Engineer: The target is a polymer-forming cytoskeletal family protein from Borreliaceae, and the binder is a nanobody, numbered sequentially rather than by an antibody scheme.

Target: MPVNIVDSYKWDCKLDSSLTFRGKLKFEGTLYLDSSFEGEISSKGGVLFIGKNSKVITNVVICDTLIVEGILKGNVNAASKVYLNSGCKIYGDVKTKKIFINDNIIFDGKCEMIKSNEIVDLFSFTVSQIKDTLQ

Starting binder: DVQLVESGGGLVQPGGSLRLSCAASGDIRRINDMGWYRQAPGKQRELVATIISKRFIYYADSVKGRFTISRDNAKNTVYLQMNSLRPEDTAVYYCNAETSYSSFSTLEYWGQGTLVTVSS

Computed backbone of the complex, before any changes:
Amino acid sequence: MPVNIVDSYKWDCKLDSSLTFRGKLKFEGTLYLDSSFEGEISSKGGVLFIGKNSKVITNVVICDTLIVEGILKGNVNAASKVYLNSGCKIYGDVKTKKIFINDNIIFDGKCEMIKSNEIVDLFSFTVSQIKDTLQ
Amino acid sequence: DVQLVESGGGLVQPGGSLRLSCAASGDIRRINDMGWYRQAPGKQRELVATIISKRFIYYADSVKGRFTISRDNAKNTVYLQMNSLRPEDTAVYYCNAETSYSSFSTLEYWGQGTLVTVSS
Repeated sequence: MPVNIVDSYKWDCKLDSSLTFRGKLKFEGTLYLDSSFEGEISSKGGVLFIGKNSKVITNVVICDTLIVEGILKGNVNAASKVYLNSGCKIYGDVKTKKIFINDNIIFDGKCEMIKSNEIVDLFSFTVSQIKDTLQ
Repeated sequence: DVQLVESGGGLVQPGGSLRLSCAASGDIRRINDMGWYRQAPGKQRELVATIISKRFIYYADSVKGRFTISRDNAKNTVYLQMNSLRPEDTAVYYCNAETSYSSFSTLEYWGQGTLVTVSS
């Protein structure tokens, strides 16, 4: 696979272990989480990347931008954007301004879109193991 | 006041390659995200690839493995290398940049677009 530009930058913080981390995690800047985590994750204005080897169990993730490749059980409050990359599984509600959804994802929850002057479109997905299509 | 200048579009045959460039100028220090969208005739504009917070890369599944996004920080230029092009890649490709103006607002900038046509 071609080397992408991300390899030329340092993460502000990276958690990458076969161990499960538990507790309350507050961060600023960017966080790459590629391990299992149980608890609370919050950042005012931060970017959270949940890697494909992560399983995150939380009541809510609070951040500005969320990128998911792994498994997230819990709700999301992302002030700006959510990116659901192929293979991710989300069990919980998502509140954000913009959402970008790839194929082959599982999303079991409601999506509430935040707009300053417009009616927010609400939709929900019922989860099954869907390999090729997002509804 | 950010200006985005795209280049590199054209006509190619299926299986061919193109490299798009987008040079950013002006007040570029606040740019966090840069990437490429495309709009085929009769379709909504869709995200192709983006570099998020200067660090994370997202690709639409339709282009994974065929397209590569990269950035030259010294030139504030974002590239999209497009390989194994298919007729369904035919679209106007737009450069997009977003700034972190405040926790309540984001400024979005768009290029004029560059046409990519993939046909025999």

Where do they meet?

Analyst: On the target's strands and neighbouring loops. The binder's CDR2 and nearby framework cover a largely hydrophobic patch around target Ile67, Tyr83 and Phe100, while acidic residues in CDR1 and CDR3 face target Lys81 and Lys98. All structures and binding outcomes here are computed, not measured. Each trial modifies the reference, meaning the best design so far.

Engineer: True or false: Asp33Asn+Ile52Asn binds about as well as the starting design?

Analyst: False; predicted binding is worse, so the start remains the reference. Binder Asp33 in CDR1 forms a salt bridge with target Lys81, and Ile52 in CDR2 rests against target Ile67 and Tyr83. The variant cannot be placed reliably, but asparagine plausibly sacrifices both charge pairing and hydrophobic packing.

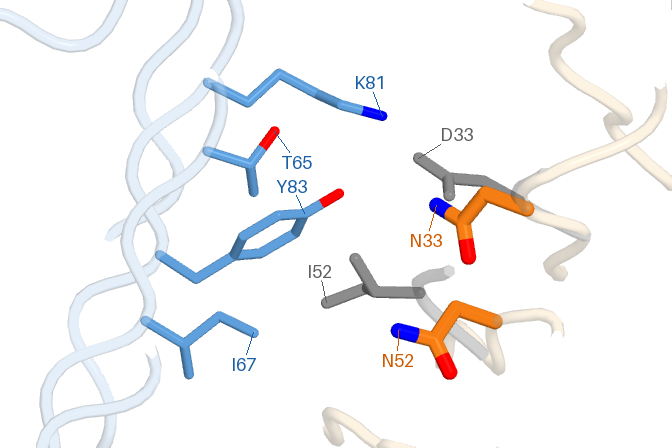
Asp33Asn+Ile52Asn, with old side chains gray, new ones orange, and target Thr65, Ile67, Lys81 and Tyr83 blue. In every panel, a dashed line is a polar contact in that particular model; only those that persist from model to model count as bonds in the text.

Engineer: Should Tyr58Trp in CDR2 be avoided?

Analyst: No, it boosts predicted binding and becomes the reference. Tyrosine touches target Tyr83, Asn85 and Asn102, hydrogen-bonding to the last. In a shifted pose, tryptophan lies against target Tyr83, Phe100 and Asn102 and hydrogen-bonds to Asn85. Its broader ring may suit this aromatic patch, although binder Leu47 loses contact with target Tyr83.

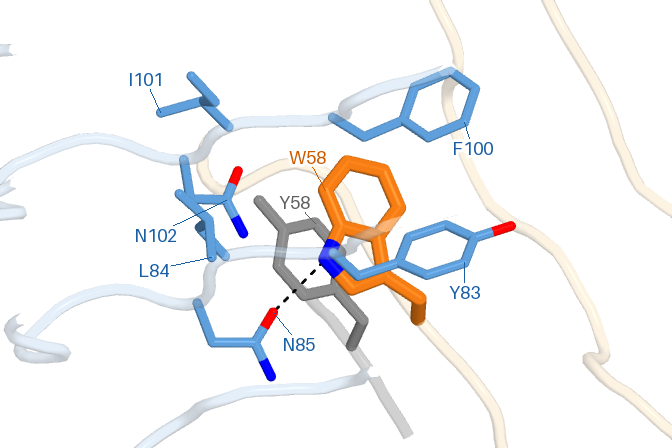
Tyr58Trp beside target Tyr83, Asn85, Phe100 and Asn102.

Engineer: How would Ile52Thr+Ser53Asp change engagement with the target?

Analyst: It greatly weakens predicted engagement, so the reference stays. Binder Ile52 covers target Ile67 and Tyr83, while Ser53 grazes target Thr30 and Val47. No dependable pose emerges. Less hydrophobic bulk or a new charge beside valine could each be responsible.

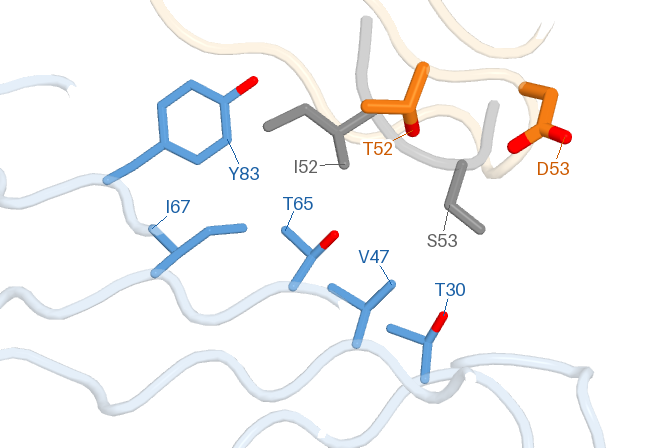
Ile52Thr+Ser53Asp with target Thr30, Val47, Ile67 and Tyr83.

Engineer: Is Asp33Gly expected to keep, gain or lose binding?

Analyst: It is expected to lose a great deal and is set aside. Glycine removes the carboxylate that pairs with target Lys81. The variant's placement is uncertain, but this lone swap suggests that the salt bridge matters, though added loop flexibility could contribute.

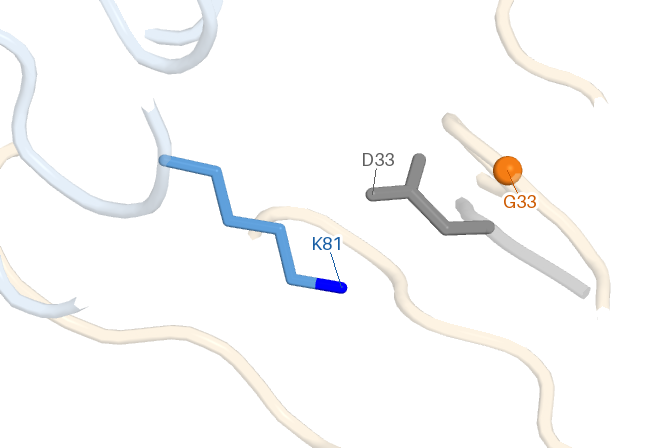
Asp33Gly beside target Lys81.

Engineer: Say whether Phe56Leu in CDR2 hurts or helps.

Analyst: Neither; predicted binding is about the same, and the reference keeps phenylalanine. That ring reaches target Trp11, Thr30, Val47, Phe49 and Ile67. Leucine settles against target Tyr9 and Trp11 as the pose shifts, so a ring seems dispensable. Binder Trp58 also loses its packing with target Asn102, and binder Phe104 its backbone hydrogen bond to target Lys97.

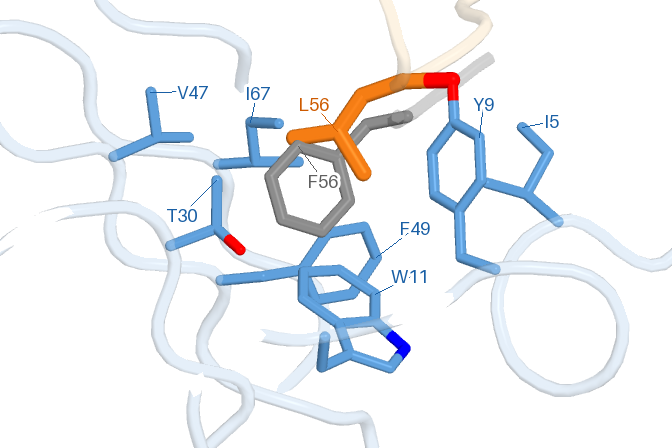
Phe56Leu among target Tyr9, Trp11, Thr30, Val47, Phe49 and Ile67.

Engineer: Ser53Leu+Phe56Leu and the reference bind about equally. True or false?

Analyst: False; the variant is predicted to bind worse and is dropped. It has no trustworthy pose. Since Phe56Leu alone is neutral, suspicion falls on binder Leu53, which may be too bulky where serine only brushes target Thr30 and Val47.

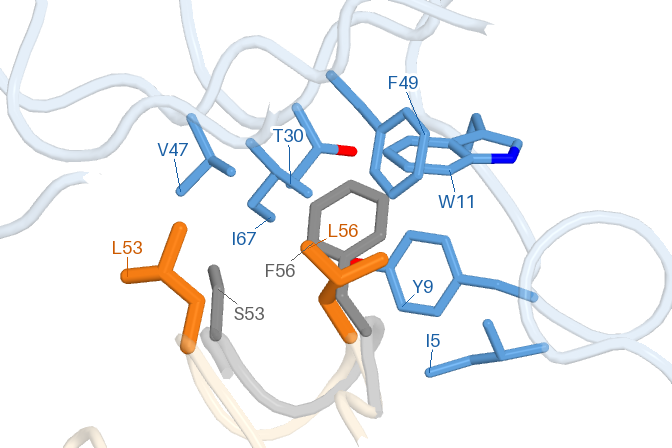
Ser53Leu+Phe56Leu with target Tyr9, Trp11, Thr30 and Val47.

Engineer: Should Thr50Val+Trp58Lys be avoided?

Analyst: Yes, predicted binding drops sharply, and the reference stands. Both original CDR2 residues touch target Tyr83, and the tryptophan also meets target Asn85, Phe100 and Asn102. The new contacts are uncertain. Trading a broad ring for a flexible, charged chain is a plausible cause, but the valine may share the blame.

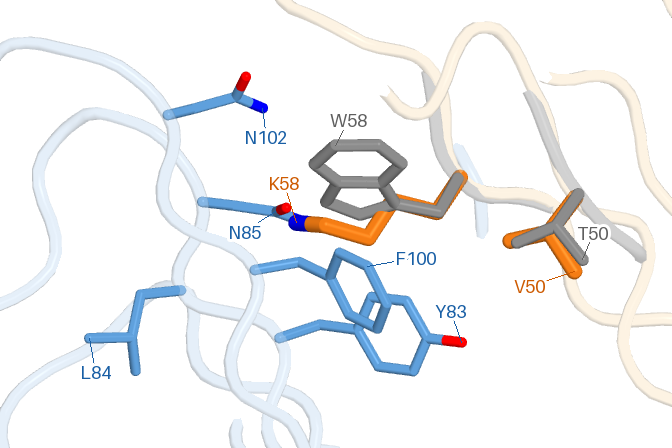
Thr50Val+Trp58Lys near target Tyr83, Asn85, Phe100 and Asn102.

Engineer: How would Ser103Pro+Phe104Gly in CDR3 alter engagement?

Analyst: It strengthens modelled engagement, and both swaps enter the reference. Serine only skims target Lys44, whereas proline nestles against Lys44 and Gly45. The binder's backbone at 104, already hydrogen-bonded to target Lys97, now also bonds to target Asp64 and Ser80. Proline may shape the turn while glycine lets it approach closely, though neither is tested alone here.

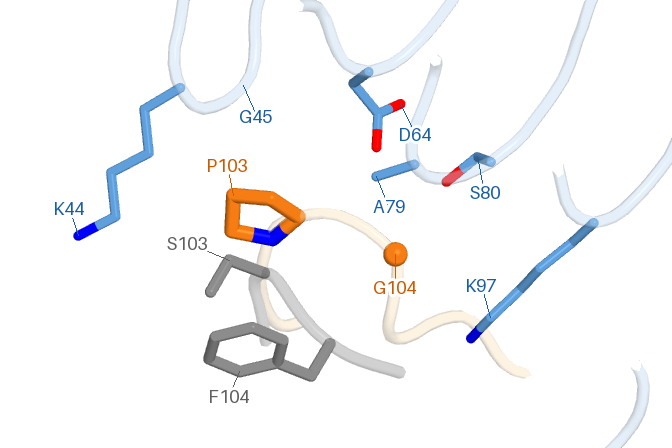
Ser103Pro+Phe104Gly with target Lys44, Gly45, Asp64, Ser80 and Lys97.

Engineer: Would Asp33Ser+Ile52Val keep, gain or lose binding?

Analyst: A large loss is predicted, so neither swap is kept. Serine cannot supply the charge that pairs with target Lys81, and valine shortens the side chain meeting target Ile67 and Tyr83. Without a reliable pose, both explanations remain inferences.

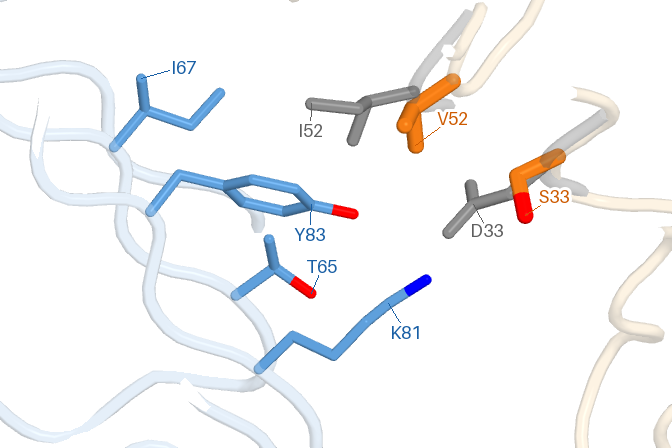
Asp33Ser+Ile52Val near target Thr65, Ile67, Lys81 and Tyr83.

Engineer: Does Gly104Ile hurt or help?

Analyst: It hurts predicted binding, so glycine stays. The backbone hydrogen bonds to target Asp64, Ser80 and Lys97 disappear, and isoleucine finds no lasting contact. As the pose shifts, binder Pro103 leaves target Lys44 and Gly45, and binder Asp61 loses its hydrogen bond to target Ser86. A branched side chain probably obstructs the loop's close approach.

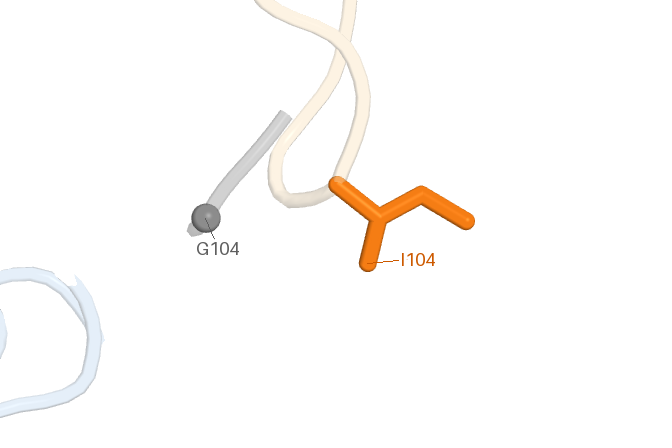
Gly104Ile, with no target residue near enough to be drawn.

Engineer: True or false: Phe56Ile+Ile57Pro binds about as well as the reference?

Analyst: False; it is predicted to bind better and becomes the reference. Binder position 56 trades target Thr30, Val47 and Phe49 for Tyr9 and Trp11, keeping Ile67. Position 57, previously without a stable partner, now touches target Ile5. The pose moves, and binder Arg55 gains contact with target Tyr9. Together, the swaps may fit CDR2 better against the target's N-terminal stretch.

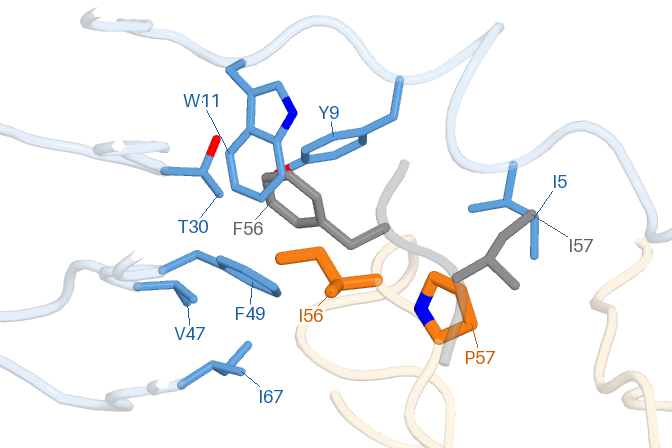
Phe56Ile+Ile57Pro among target Ile5, Tyr9, Trp11 and Ile67.

Engineer: Is Asp33Tyr+Gly104Tyr one to avoid?

Analyst: Yes, computed binding falls steeply, and the reference is unchanged. The variant has no clear placement. Tyrosine at 33 removes the charge facing target Lys81, while at 104 it may crowd the backbone away from target Asp64, Ser80 and Lys97.

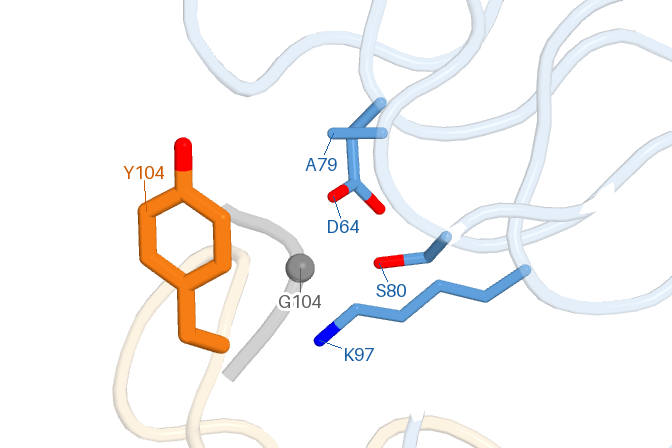
Gly104Tyr beside target Asp64, Ala79, Ser80 and Lys97.

Engineer: What would Asp33Phe+Arg55Tyr do to engagement?

Analyst: It weakens predicted engagement severely and is not carried forward. Phenylalanine lies against target Thr65 and Lys81 in place of the salt bridge, and CDR2 position 55 moves from target Tyr9 to Lys10. The altered pose brings binder Pro57 to target Tyr9 and binder Tyr59 to target Ile5. Added packing apparently cannot replace the charge pair, though losing arginine may also matter.

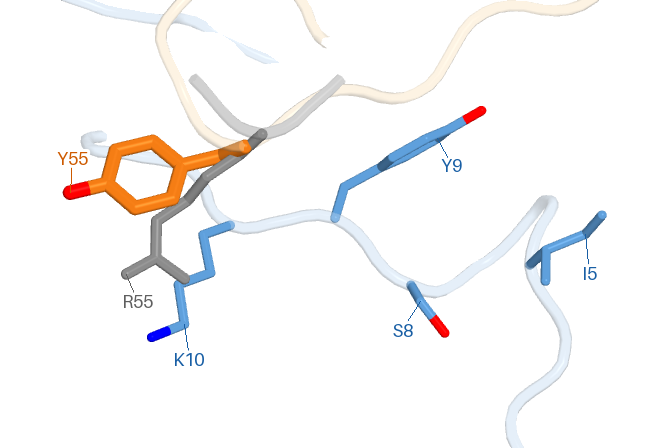
Arg55Tyr with target Ile5, Ser8, Tyr9 and Lys10.

Engineer: Is Glu98Tyr+Pro103Tyr in CDR3 likely to keep, gain or lose binding?

Analyst: It is predicted to lose binding, so the reference holds. Binder Glu98 forms salt bridges with target Lys81 and Lys98; tyrosine touches both and hydrogen-bonds to the latter, but lacks the charge. Tyrosine at 103 gives up proline's hold on target Lys44 and Gly45. The pose shifts, separating binder Gly104 from target Asp64 and Ser80, and binder Ile56 from target Tyr9. Either swap could explain the decline.

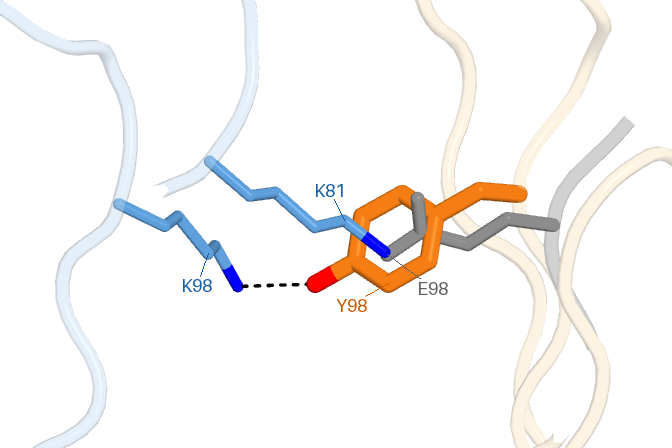
Glu98Tyr beside target Lys81 and Lys98.

Engineer: Say whether Ser102Gly+Leu107Glu hurts or helps.

Analyst: It helps predicted binding, and both swaps join the reference. Neither CDR3 position has a persistent target contact before or after. The pose shifts and binder Arg55 leaves target Tyr9, but the contacts do not explain the gain.

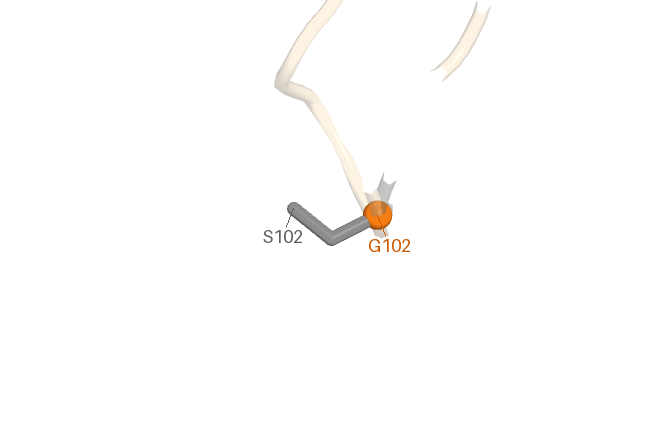
Ser102Gly, with no target residue near enough to be drawn.

Engineer: Trp58Thr+Gly104Asn and the reference bind about equally. True or false?

Analyst: False; predicted binding is far worse, and both swaps are discarded. No convincing pose emerges. Threonine is probably too small to reproduce tryptophan's packing against target Tyr83 and hydrogen bond to Asn85, while asparagine may disturb the backbone's fit at target Asp64, Ser80 and Lys97.

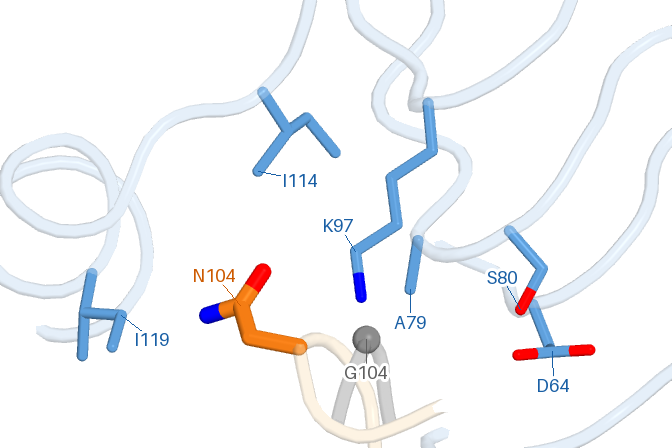
Gly104Asn near target Asp64, Ala79, Ser80 and Lys97.

Engineer: Should Asp33Gly be avoided in the current reference?

Analyst: Yes, predicted binding again drops heavily, so aspartate stays. The salt bridge to target Lys81 is gone, and glycine makes no consistent contact. The gains elsewhere do not appear to make this residue dispensable.

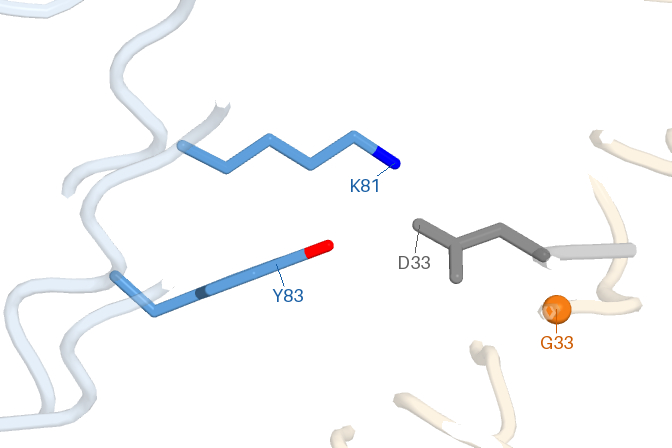
Asp33Gly with target Lys81 and Tyr83.

Engineer: Which design is best overall?

Analyst: The one carrying Phe56Ile+Ile57Pro+Tyr58Trp+Ser102Gly+Ser103Pro+Phe104Gly+Leu107Glu. It is predicted to bind far better than the start, and its interface is modelled with confidence.

Final binder: DVQLVESGGGLVQPGGSLRLSCAASGDIRRINDMGWYRQAPGKQRELVATIISKRIPWYADSVKGRFTISRDNAKNTVYLQMNSLRPEDTAVYYCNAETSYGPGSTEEYWGQGTLVTVSS

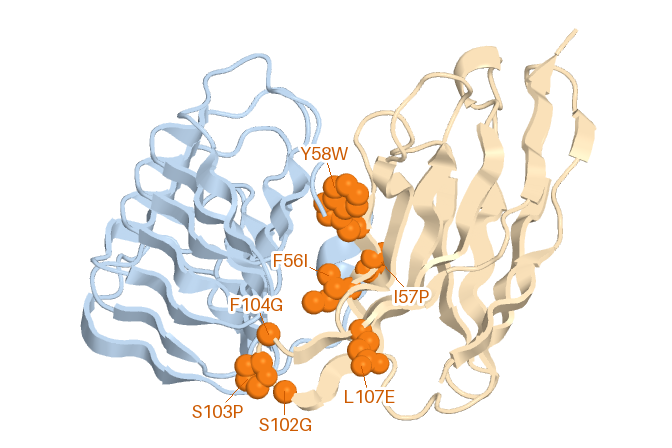
The whole final complex, with the target pale blue, the binder pale orange and side chains that differ from the start as orange spheres.

Engineer: What does this target want from a binder?

Analyst: The predictions favor acidic side chains facing its lysines. Binder Asp33, paired with target Lys81, has the clearest support. Binder Glu98 bridges target Lys81 and Lys98, and the untested binder Glu108 also pairs with target Lys98.

In CDR2, they favor hydrophobic packing: Ile52 against target Ile67 and Tyr83, Ile56 with Pro57 against target Ile5, Tyr9 and Trp11, and Trp58 against target Tyr83 with a hydrogen bond to Asn85. Polar contacts border this patch, with binder Arg55 at target Lys10 and Asp12, and binder Tyr59 and Asp61 at target Asn102.

In CDR3, they favor Pro103 followed by Gly104, whose backbone reaches target Asp64, Ser80 and Lys97. Binder Gly102 and Glu107 are favored as a pair, for reasons that remain unclear.

They argue most directly against removing the binder's aspartate at 33 or putting bulk back at 104 beside the proline. On the weaker evidence of paired swaps, they also disfavor smaller or polar residues at 52, leucine or aspartate at 53, nonaromatic residues at 58, and tyrosine at 98 or 103.